The target was a DUF3987 domain-containing protein from Aeromonas salmonicida.

Target sequence: MRTCLTLSPEAAAKWHTEYNRIELMCGQTGSLREYRDYASKQLEHVARIAGVLEAFVTGNVVISEHTMHAAIQLASYYLDSFIHLMADDTLPEEMEDELELEKWLHKNHCRFNFKSIPKNYIRQHGPNRLRNSQRLTRTLERLQMKGKVQVYKTGKTWHVHISHNNGIVPGI

Starting nanobody, numbered sequentially along the chain: QVQLVESGGGLVQPRGSLRLSCAASGFVFLINEVSWYRQAPGKEREMVSTIHIFLGKINYSDSVKGRFTISRDNAKNTVYLHMNSLKPEDTAVYYCNAETMSDNPWGQGTQVTVSS

Computed backbone of the complex, before any changes:
């Protein structure tokens, strides 16, 4: 391997910014600490993607800022997809919790005129196995990540809404 | 596991403008509300602006109404704080915060300095 691809100054600045962002997320309080092994390789993935994109599309050996941006976008998409997939690692009991909650919600949504159901109402009157605040929260989070429900807060009350067909929640 | 990263801070002259960005990643579907806070030296962290992700409701503190605008770009999972007519009193570290059912993660902050 005699010839190396190089980064333009602008591409290097973007790479360093992304490196610092990922390193902060892998810290003790960072949300990627549980996925540190995968996240620590993120910048290697970015560099490989950027190299392939520049060489394939333009034939250049100097990676441009535009190509680095595209590589960061792609690598971030795959990292997010991987984390989302790993969060779907549901144990049999957790799968039963999700099934019970979803069935209960569909059975009871008419009581609330097909609108949202207060989370506290579910904790008090929902499936017996979910009458625990933390267990209910975790089950709702799993259903929300799967697009089955939408949870939101108004005032001081959390509400649970059964998602429509596409289940897409507006991004941040 | 939602991660927030602020950017866009810097040094700006009075009456200048600046745009801060709060990029969210991870399980962004869990976010109910994104808020901007700021903390000046020796002072407590104070709310600047909020945006409710699902309902779209926006709030501003009285000290920034009419000068700051919060907005979002759903395609980029990013919330912006457009700061206009900046004053020396706006000098602070600006933080974004997300509200979920289980936690309220913070970003690391970005410094904004308004000086003549």
């Amino acid at each position: 391997m005699r010839t190396c691809l190089t980064l333009s100054p602008e591409a290097a600045a973007k790479w360093h910014t992304e490196y610092n962002r990922i390193e902060l997320m892998c810290g003790q309080t960072g949300s990627l600490r549980e996925y540190r092994d995968y996240a620590s390789k993120q910048l290697e993935h970015v560099a490989r993607i950027a190299g392939v994109l520049e060489a394939f599309v333009t034939g250049n050996v100097v990676i441009s800022e535009h190509t680095m941006h595209a590589a960061i976008q792609l690598a971030s998409y795959y990292l997010d997809s991987f984390i989302h997939l790993m969060a779907d690692d549901t144990l049999p009991e957790e799968m039963e919790d999700e099934l019970e909650l979803e069935k209960w919600l569909h059975k009871n949504h008419c009581r609330f005129n097909f609108k949202s159901i207060p989370k506290n109402y579910i904790r008090q009157h929902g499936p017996n196995r979910l009458r625990n605040s933390q267990r209910l929260t975790r089950t709702l989070e799993r259903l929300q990540m799967k697009g089955k429900v939408q949870v939101y807060k108004t005032g001081k009350t959390w509400h649970v809404h059964i998602s429509h067909n596409n289940g897409i929640v507006p991004g941040i | 596991q939602v991660q927030l990263v602020e950017s866009g801070g810097g040094l700006v002259q009075p009456r200048g403008s600046l745009r801060l960005s709060c990029a969210a990643s991870g399980f962004v579907f869990l976010i109910n509300e994104v808020s901007w806070y700021r903390q000046a030296p020796g002072k407590e962290r104070e709310m600047v602006s909020t945006i409710h992700i699902f309902l779209g409701k926006i709030n501003y503190s009285d000290s920034v109404k009419g000068r700051f605008t919060i907005s979002r770009d759903n395609a980029k999972n990013t919330v912006y704080l457009h700061m206009n007519s900046l004053k020396p009193e706006d000098t602070a570290v600006y933080y974004c915060n997300a509200e979920t059912m289980s936690d309220n993660p913070w970003g690391q902050g970005t410094q904004v300095t308004v000086s003549s």

Every structure and every effect on binding described here came from computation, not from experiment.

The first trial changed the binder's methionine 101 to tryptophan. Versus the starting design, which served as the baseline, the variant was predicted to be a far weaker binder. Met101, in CDR3, had lain against the target's Lys119, Thr137, Leu140, Glu141, Val151 and Trp158. The variant could not be placed reliably, but a rigid double ring probably did not fit a space that suited a slender, flexible chain.

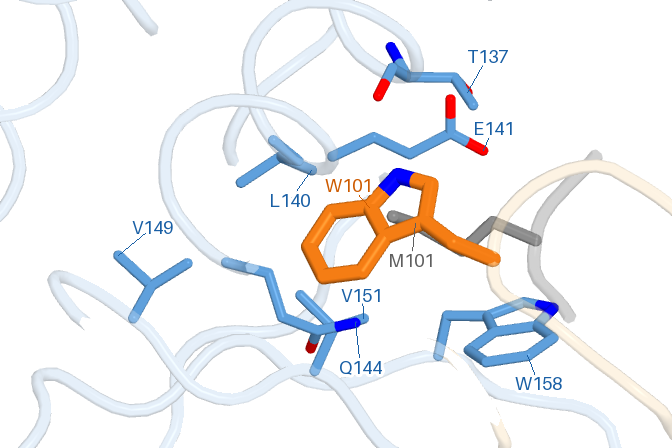
Methionine 101 (gray) to tryptophan (orange), overlaid on the earlier pose, with target residues including Leu140, Val151 and Trp158 in blue. Each close-up shows one of several predicted models, with close polar atoms joined by dashes; a bond that most other predictions lack is treated as absent in the text.

The second trial changed leucine 55 to tryptophan, in CDR2. With this substitution, binding was expected to be poorer. Leu55 had rested on the target's Tyr152 and Thr154. No dependable pose emerged for tryptophan, so crowding against that strand was only a possible explanation.

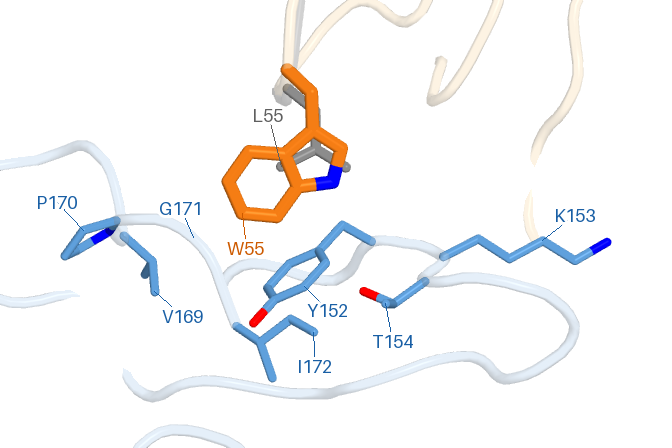
Leucine 55 to tryptophan, near the target's Tyr152, Lys153 and Thr154.

The third trial combined asparagine 32 to threonine with serine 102 to leucine. In the model, the pair seemed strongly unfavorable to binding. Asn32, in CDR1, had touched the target's Tyr152, Lys153 and Trp158 and hydrogen-bonded to the Lys153 backbone, while Ser102 had hydrogen-bonded to the target's Glu141. Threonine has a shorter reach than asparagine, and leucine has no hydroxyl. The variant's placement was uncertain, and neither substitution could be blamed individually.

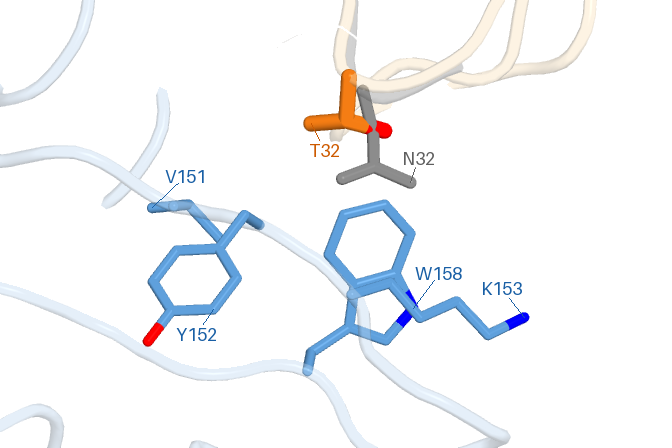
Asparagine 32 to threonine, overlaid on the earlier pose beside the target's Tyr152, Lys153 and Trp158.

The fourth trial changed phenylalanine 54 to isoleucine, in CDR2. Afterward, the computed affinity was about the same, and Phe54 stayed. Isoleucine met the same target residues, Gln150 and Tyr152, although the binder moved and its Leu55 lost contact with Tyr152. An aromatic ring was apparently not required here.

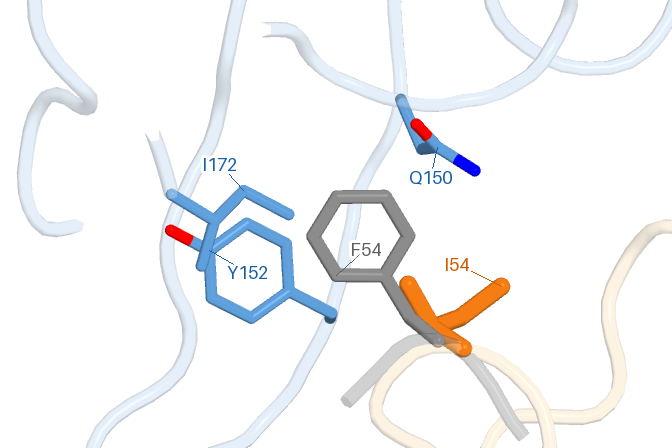
Phenylalanine 54 to isoleucine, with the target's Gln150, Tyr152 and Ile172.

The fifth trial paired leucine 30 to histidine with asparagine 32 to tryptophan, both in CDR1. Against the baseline, this variant was modelled as a much weaker binder. Leu30 had leaned on a target helix at Glu141, Gln144 and Met145, and Asn32 had bonded to the neighboring strand. The model settled on no convincing pose. Either the more polar ring at 30 or the bulk at 32 could have been responsible.

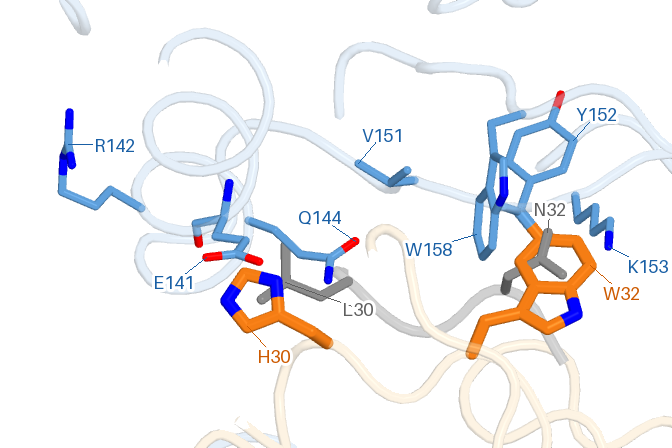
Leucine 30 to histidine and asparagine 32 to tryptophan, among the target's Glu141, Gln144, Tyr152 and Trp158.

The sixth trial changed isoleucine 53 to glycine. With glycine in place, binding was predicted to be poorer. Ile53, in CDR2, had made a hydrophobic contact with the target's last residue, Ile172. The variant's pose was unresolved, but removing the side chain would forfeit that packing and might also loosen the loop.

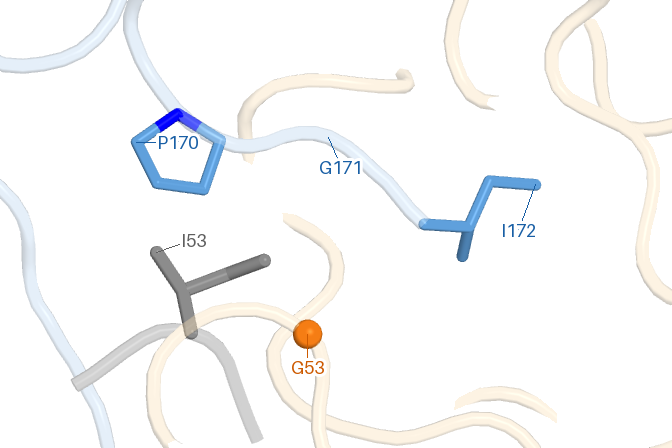
Isoleucine 53 to glycine, near the target's Pro170, Gly171 and Ile172.

The seventh trial changed methionine 101 to leucine. Placed in the baseline, the substitution appeared unfavorable to predicted binding. No trustworthy pose was found. Leucine is hydrophobic like methionine, but shorter and branched, so it may have failed to reach across the space between the target's Lys119, Leu140 and Trp158. Hydrophobicity alone did not seem sufficient.

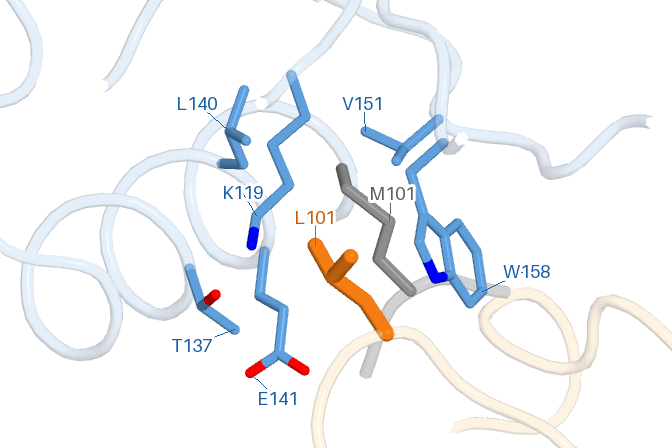
Methionine 101 to leucine, among the target's Lys119, Leu140, Val151 and Trp158.

The eighth trial changed phenylalanine 54 to tyrosine. The modelled affinity afterward was essentially unchanged, and the baseline was kept. Despite a shift in the binder's position, tyrosine still lay against the target's Gln150 and Tyr152, and its hydroxyl added no hydrogen bond to the target. Like the isoleucine variant, it suggested that position 54 accepted several sizeable side chains.

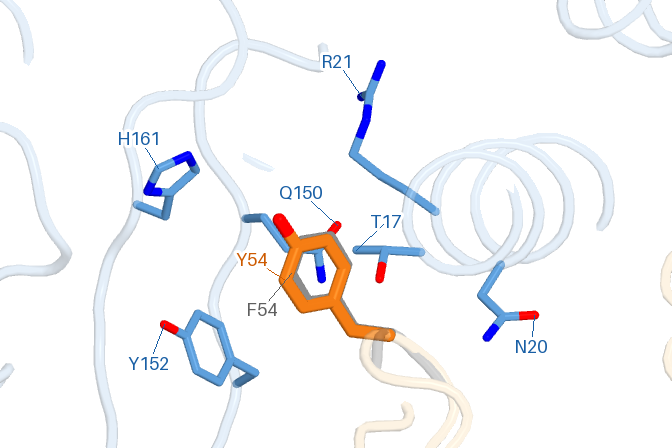
Phenylalanine 54 to tyrosine, with the old binder overlaid on the new pose near the target's Gln150, Tyr152 and His161.

The ninth trial changed methionine 101 to glutamine. Compared with the baseline, the variant was predicted to be the stronger binder, and it became the new baseline. The binder repositioned, and Gln101 kept contact with the target's Thr137, Val151 and Trp158, gave up Leu140 and Glu141, and hydrogen-bonded to Lys119. Glutamine resembles methionine in length and flexibility, but ends in an amide whose oxygen can accept a hydrogen bond from lysine. That combination of reach and polarity probably suited the site better than either leucine or tryptophan.

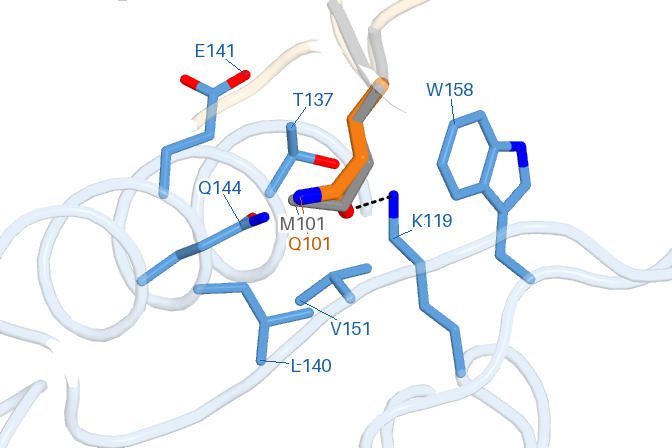
Methionine 101 to glutamine, among the target's Lys119, Thr137, Val151 and Trp158.

The tenth trial combined asparagine 32 to phenylalanine with isoleucine 53 to tyrosine. With both made, binding was expected to be far poorer than in the Gln101 baseline. Large rings replaced the amide that had bonded to the target's Lys153 backbone and the aliphatic chain that had touched its Ile172. The variant had no reliable pose, and this trial alone could not separate the two effects.

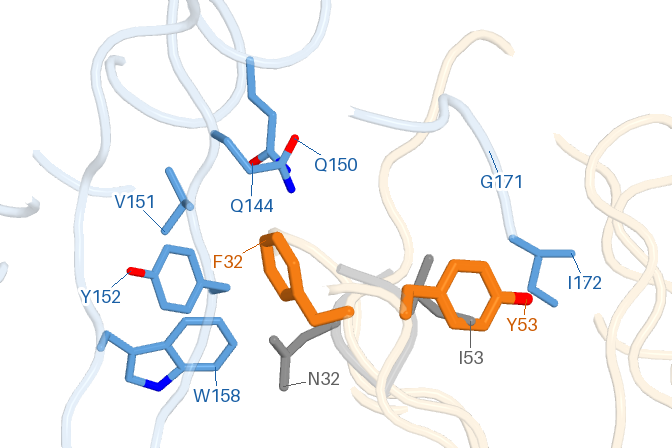
Asparagine 32 to phenylalanine and isoleucine 53 to tyrosine, overlaid on the earlier pose near the target's Tyr152, Trp158 and Ile172.

The eleventh trial changed only asparagine 32 to phenylalanine. By computation, it seemed highly unfavorable to binding, and again the placement was uncertain. Phenylalanine's side chain cannot hydrogen-bond to the target's Lys153 backbone, and it may have crowded Tyr152 and Trp158. This substitution was enough to account for the preceding result, leaving the effect of the binder's Tyr53 unknown.

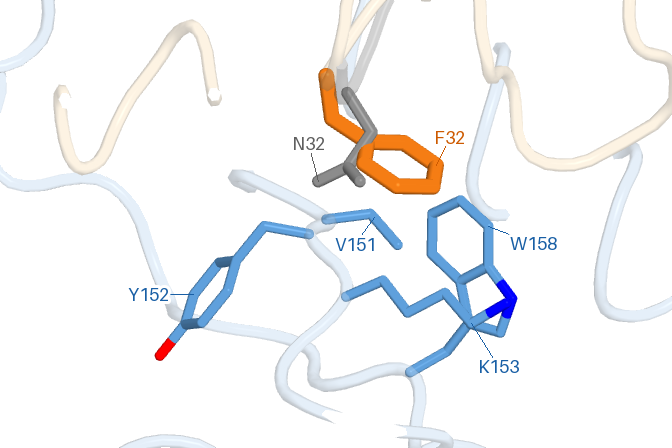
Asparagine 32 to phenylalanine, overlaid on the earlier pose beside the target's Tyr152, Lys153 and Trp158.

The twelfth trial changed glutamine 101 to valine. After the substitution, the predicted affinity was much lower. No firm pose was obtained, but valine cannot make glutamine's hydrogen bond to the target's Lys119 and is probably too short to preserve all its packing on Thr137, Val151 and Trp158. As with leucine, a short, branched hydrophobe seemed a poor match.

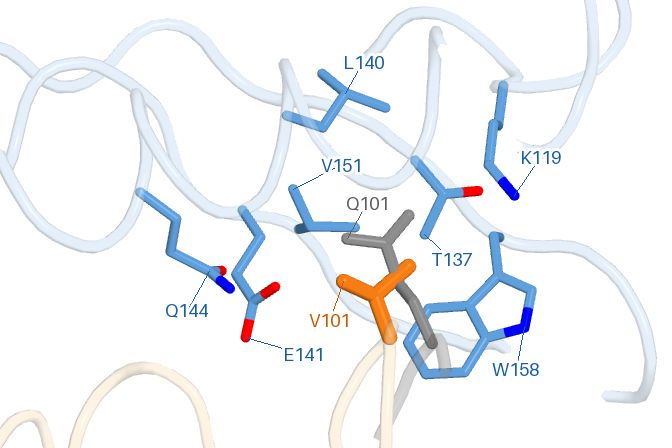
Glutamine 101 to valine, among the target's Lys119, Thr137, Val151 and Trp158.

The thirteenth trial changed isoleucine 53 to proline. Relative to the baseline, the variant was computed to be a far weaker binder. The pose changed, and whereas Ile53 had touched the target's Ile172, Pro53 made no lasting contact with the target. Proline also restricts the backbone and may have distorted CDR2. Together with the glycine result, this pointed to a need for a projecting hydrophobic side chain.

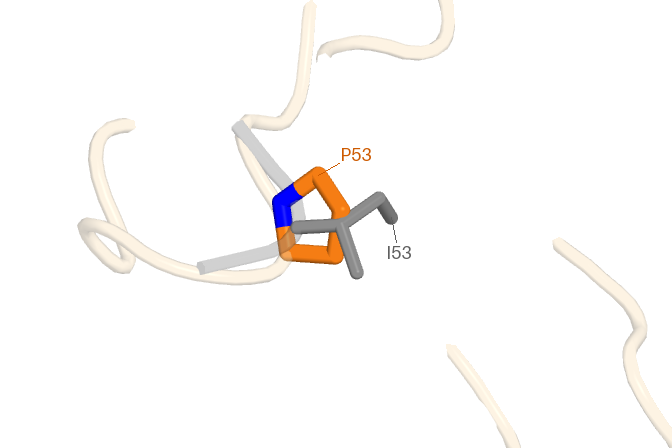
Isoleucine 53 to proline, with the old binder overlaid on the new pose and no target residue near enough to draw.

The fourteenth trial paired phenylalanine 27 to tyrosine with histidine 52 to glutamine. With the two together, binding was predicted to be better, and both joined Gln101 in the baseline. Tyr27, in CDR1, kept phenylalanine's contact with the target's Met145 and also reached its Leu24. Gln52, in CDR2, preserved histidine's hydrogen bond to the target's Lys153 backbone but no longer touched Tyr152. The binder's Phe54 also picked up the target's Pro170. The added packing may have helped, but neither substitution was tested alone.

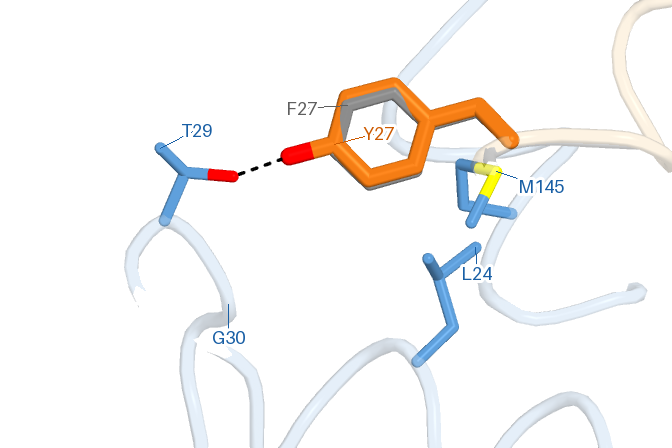
Phenylalanine 27 to tyrosine, with the old binder overlaid on the new pose near the target's Leu24 and Met145.

The fifteenth trial changed phenylalanine 29 to serine, in CDR1. In this baseline, the substitution appeared favorable to modelled binding, and it was kept. Phe29 had touched the target's Thr17, Arg21 and Met145, and its backbone had hydrogen-bonded to Gln144. Ser29 gave up that packing but kept the bond, added one from its hydroxyl to the Gln144 backbone, and touched the target's Pro170.

Elsewhere, the binder's Ile31 gained contact with the target's Ile172, its framework Asn77 bonded to the Ile172 backbone, and its Gln101 bonded to Gln144, while its Phe54 left Pro170. The smaller residue may have let the target's tail settle against the nanobody.

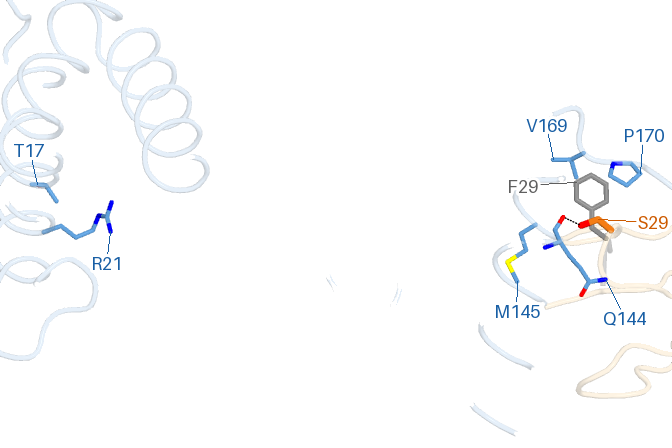
Phenylalanine 29 to serine, near the target's Arg21, Gln144, Met145 and Pro170.

The best design overall carried Tyr27, Ser29, Gln52 and Gln101. It was predicted to bind far better than the starting nanobody, and its interface was modelled with confidence.

Final sequence: QVQLVESGGGLVQPRGSLRLSCAASGYVSLINEVSWYRQAPGKEREMVSTIQIFLGKINYSDSVKGRFTISRDNAKNTVYLHMNSLKPEDTAVYYCNAETQSDNPWGQGTQVTVSS

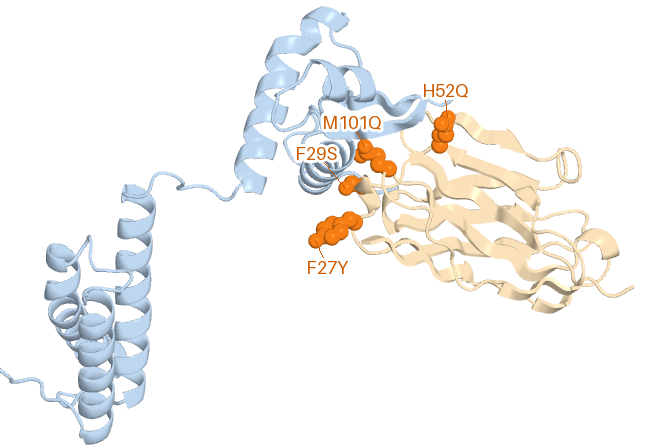
The whole final complex, with the target pale blue, the binder pale orange and the side chains that differ from the start as orange spheres.

Overall, the predictions favored well-placed hydrogen bonds supported by moderate packing. Between the target's helices and strands, they preferred a long, slender, polar side chain at binder position 101, where glutamine reached Lys119 and Gln144. Along the target's strand, they favored keeping Asn32, which shared the Lys153 backbone with Gln52, while the binder's untested Glu99 formed a salt bridge with that lysine.

On the helix bearing Glu141, Gln144 and Met145, the preferred binder offered a small hydroxyl at 29, alongside an aromatic ring at 27, Leu30 and Ser102, although those last three positions were never varied alone. At the target's tail, the binder's Ile31 and Ile53 supplied hydrophobic contact with Ile172, and its framework Asn74 and Asn77 bonded to the backbone. Binder position 54 tolerated phenylalanine, tyrosine or isoleucine.

The predictions argued against tryptophan at binder positions 55 and 101, short branched hydrophobes at 101, phenylalanine at 32, and glycine or proline at 53.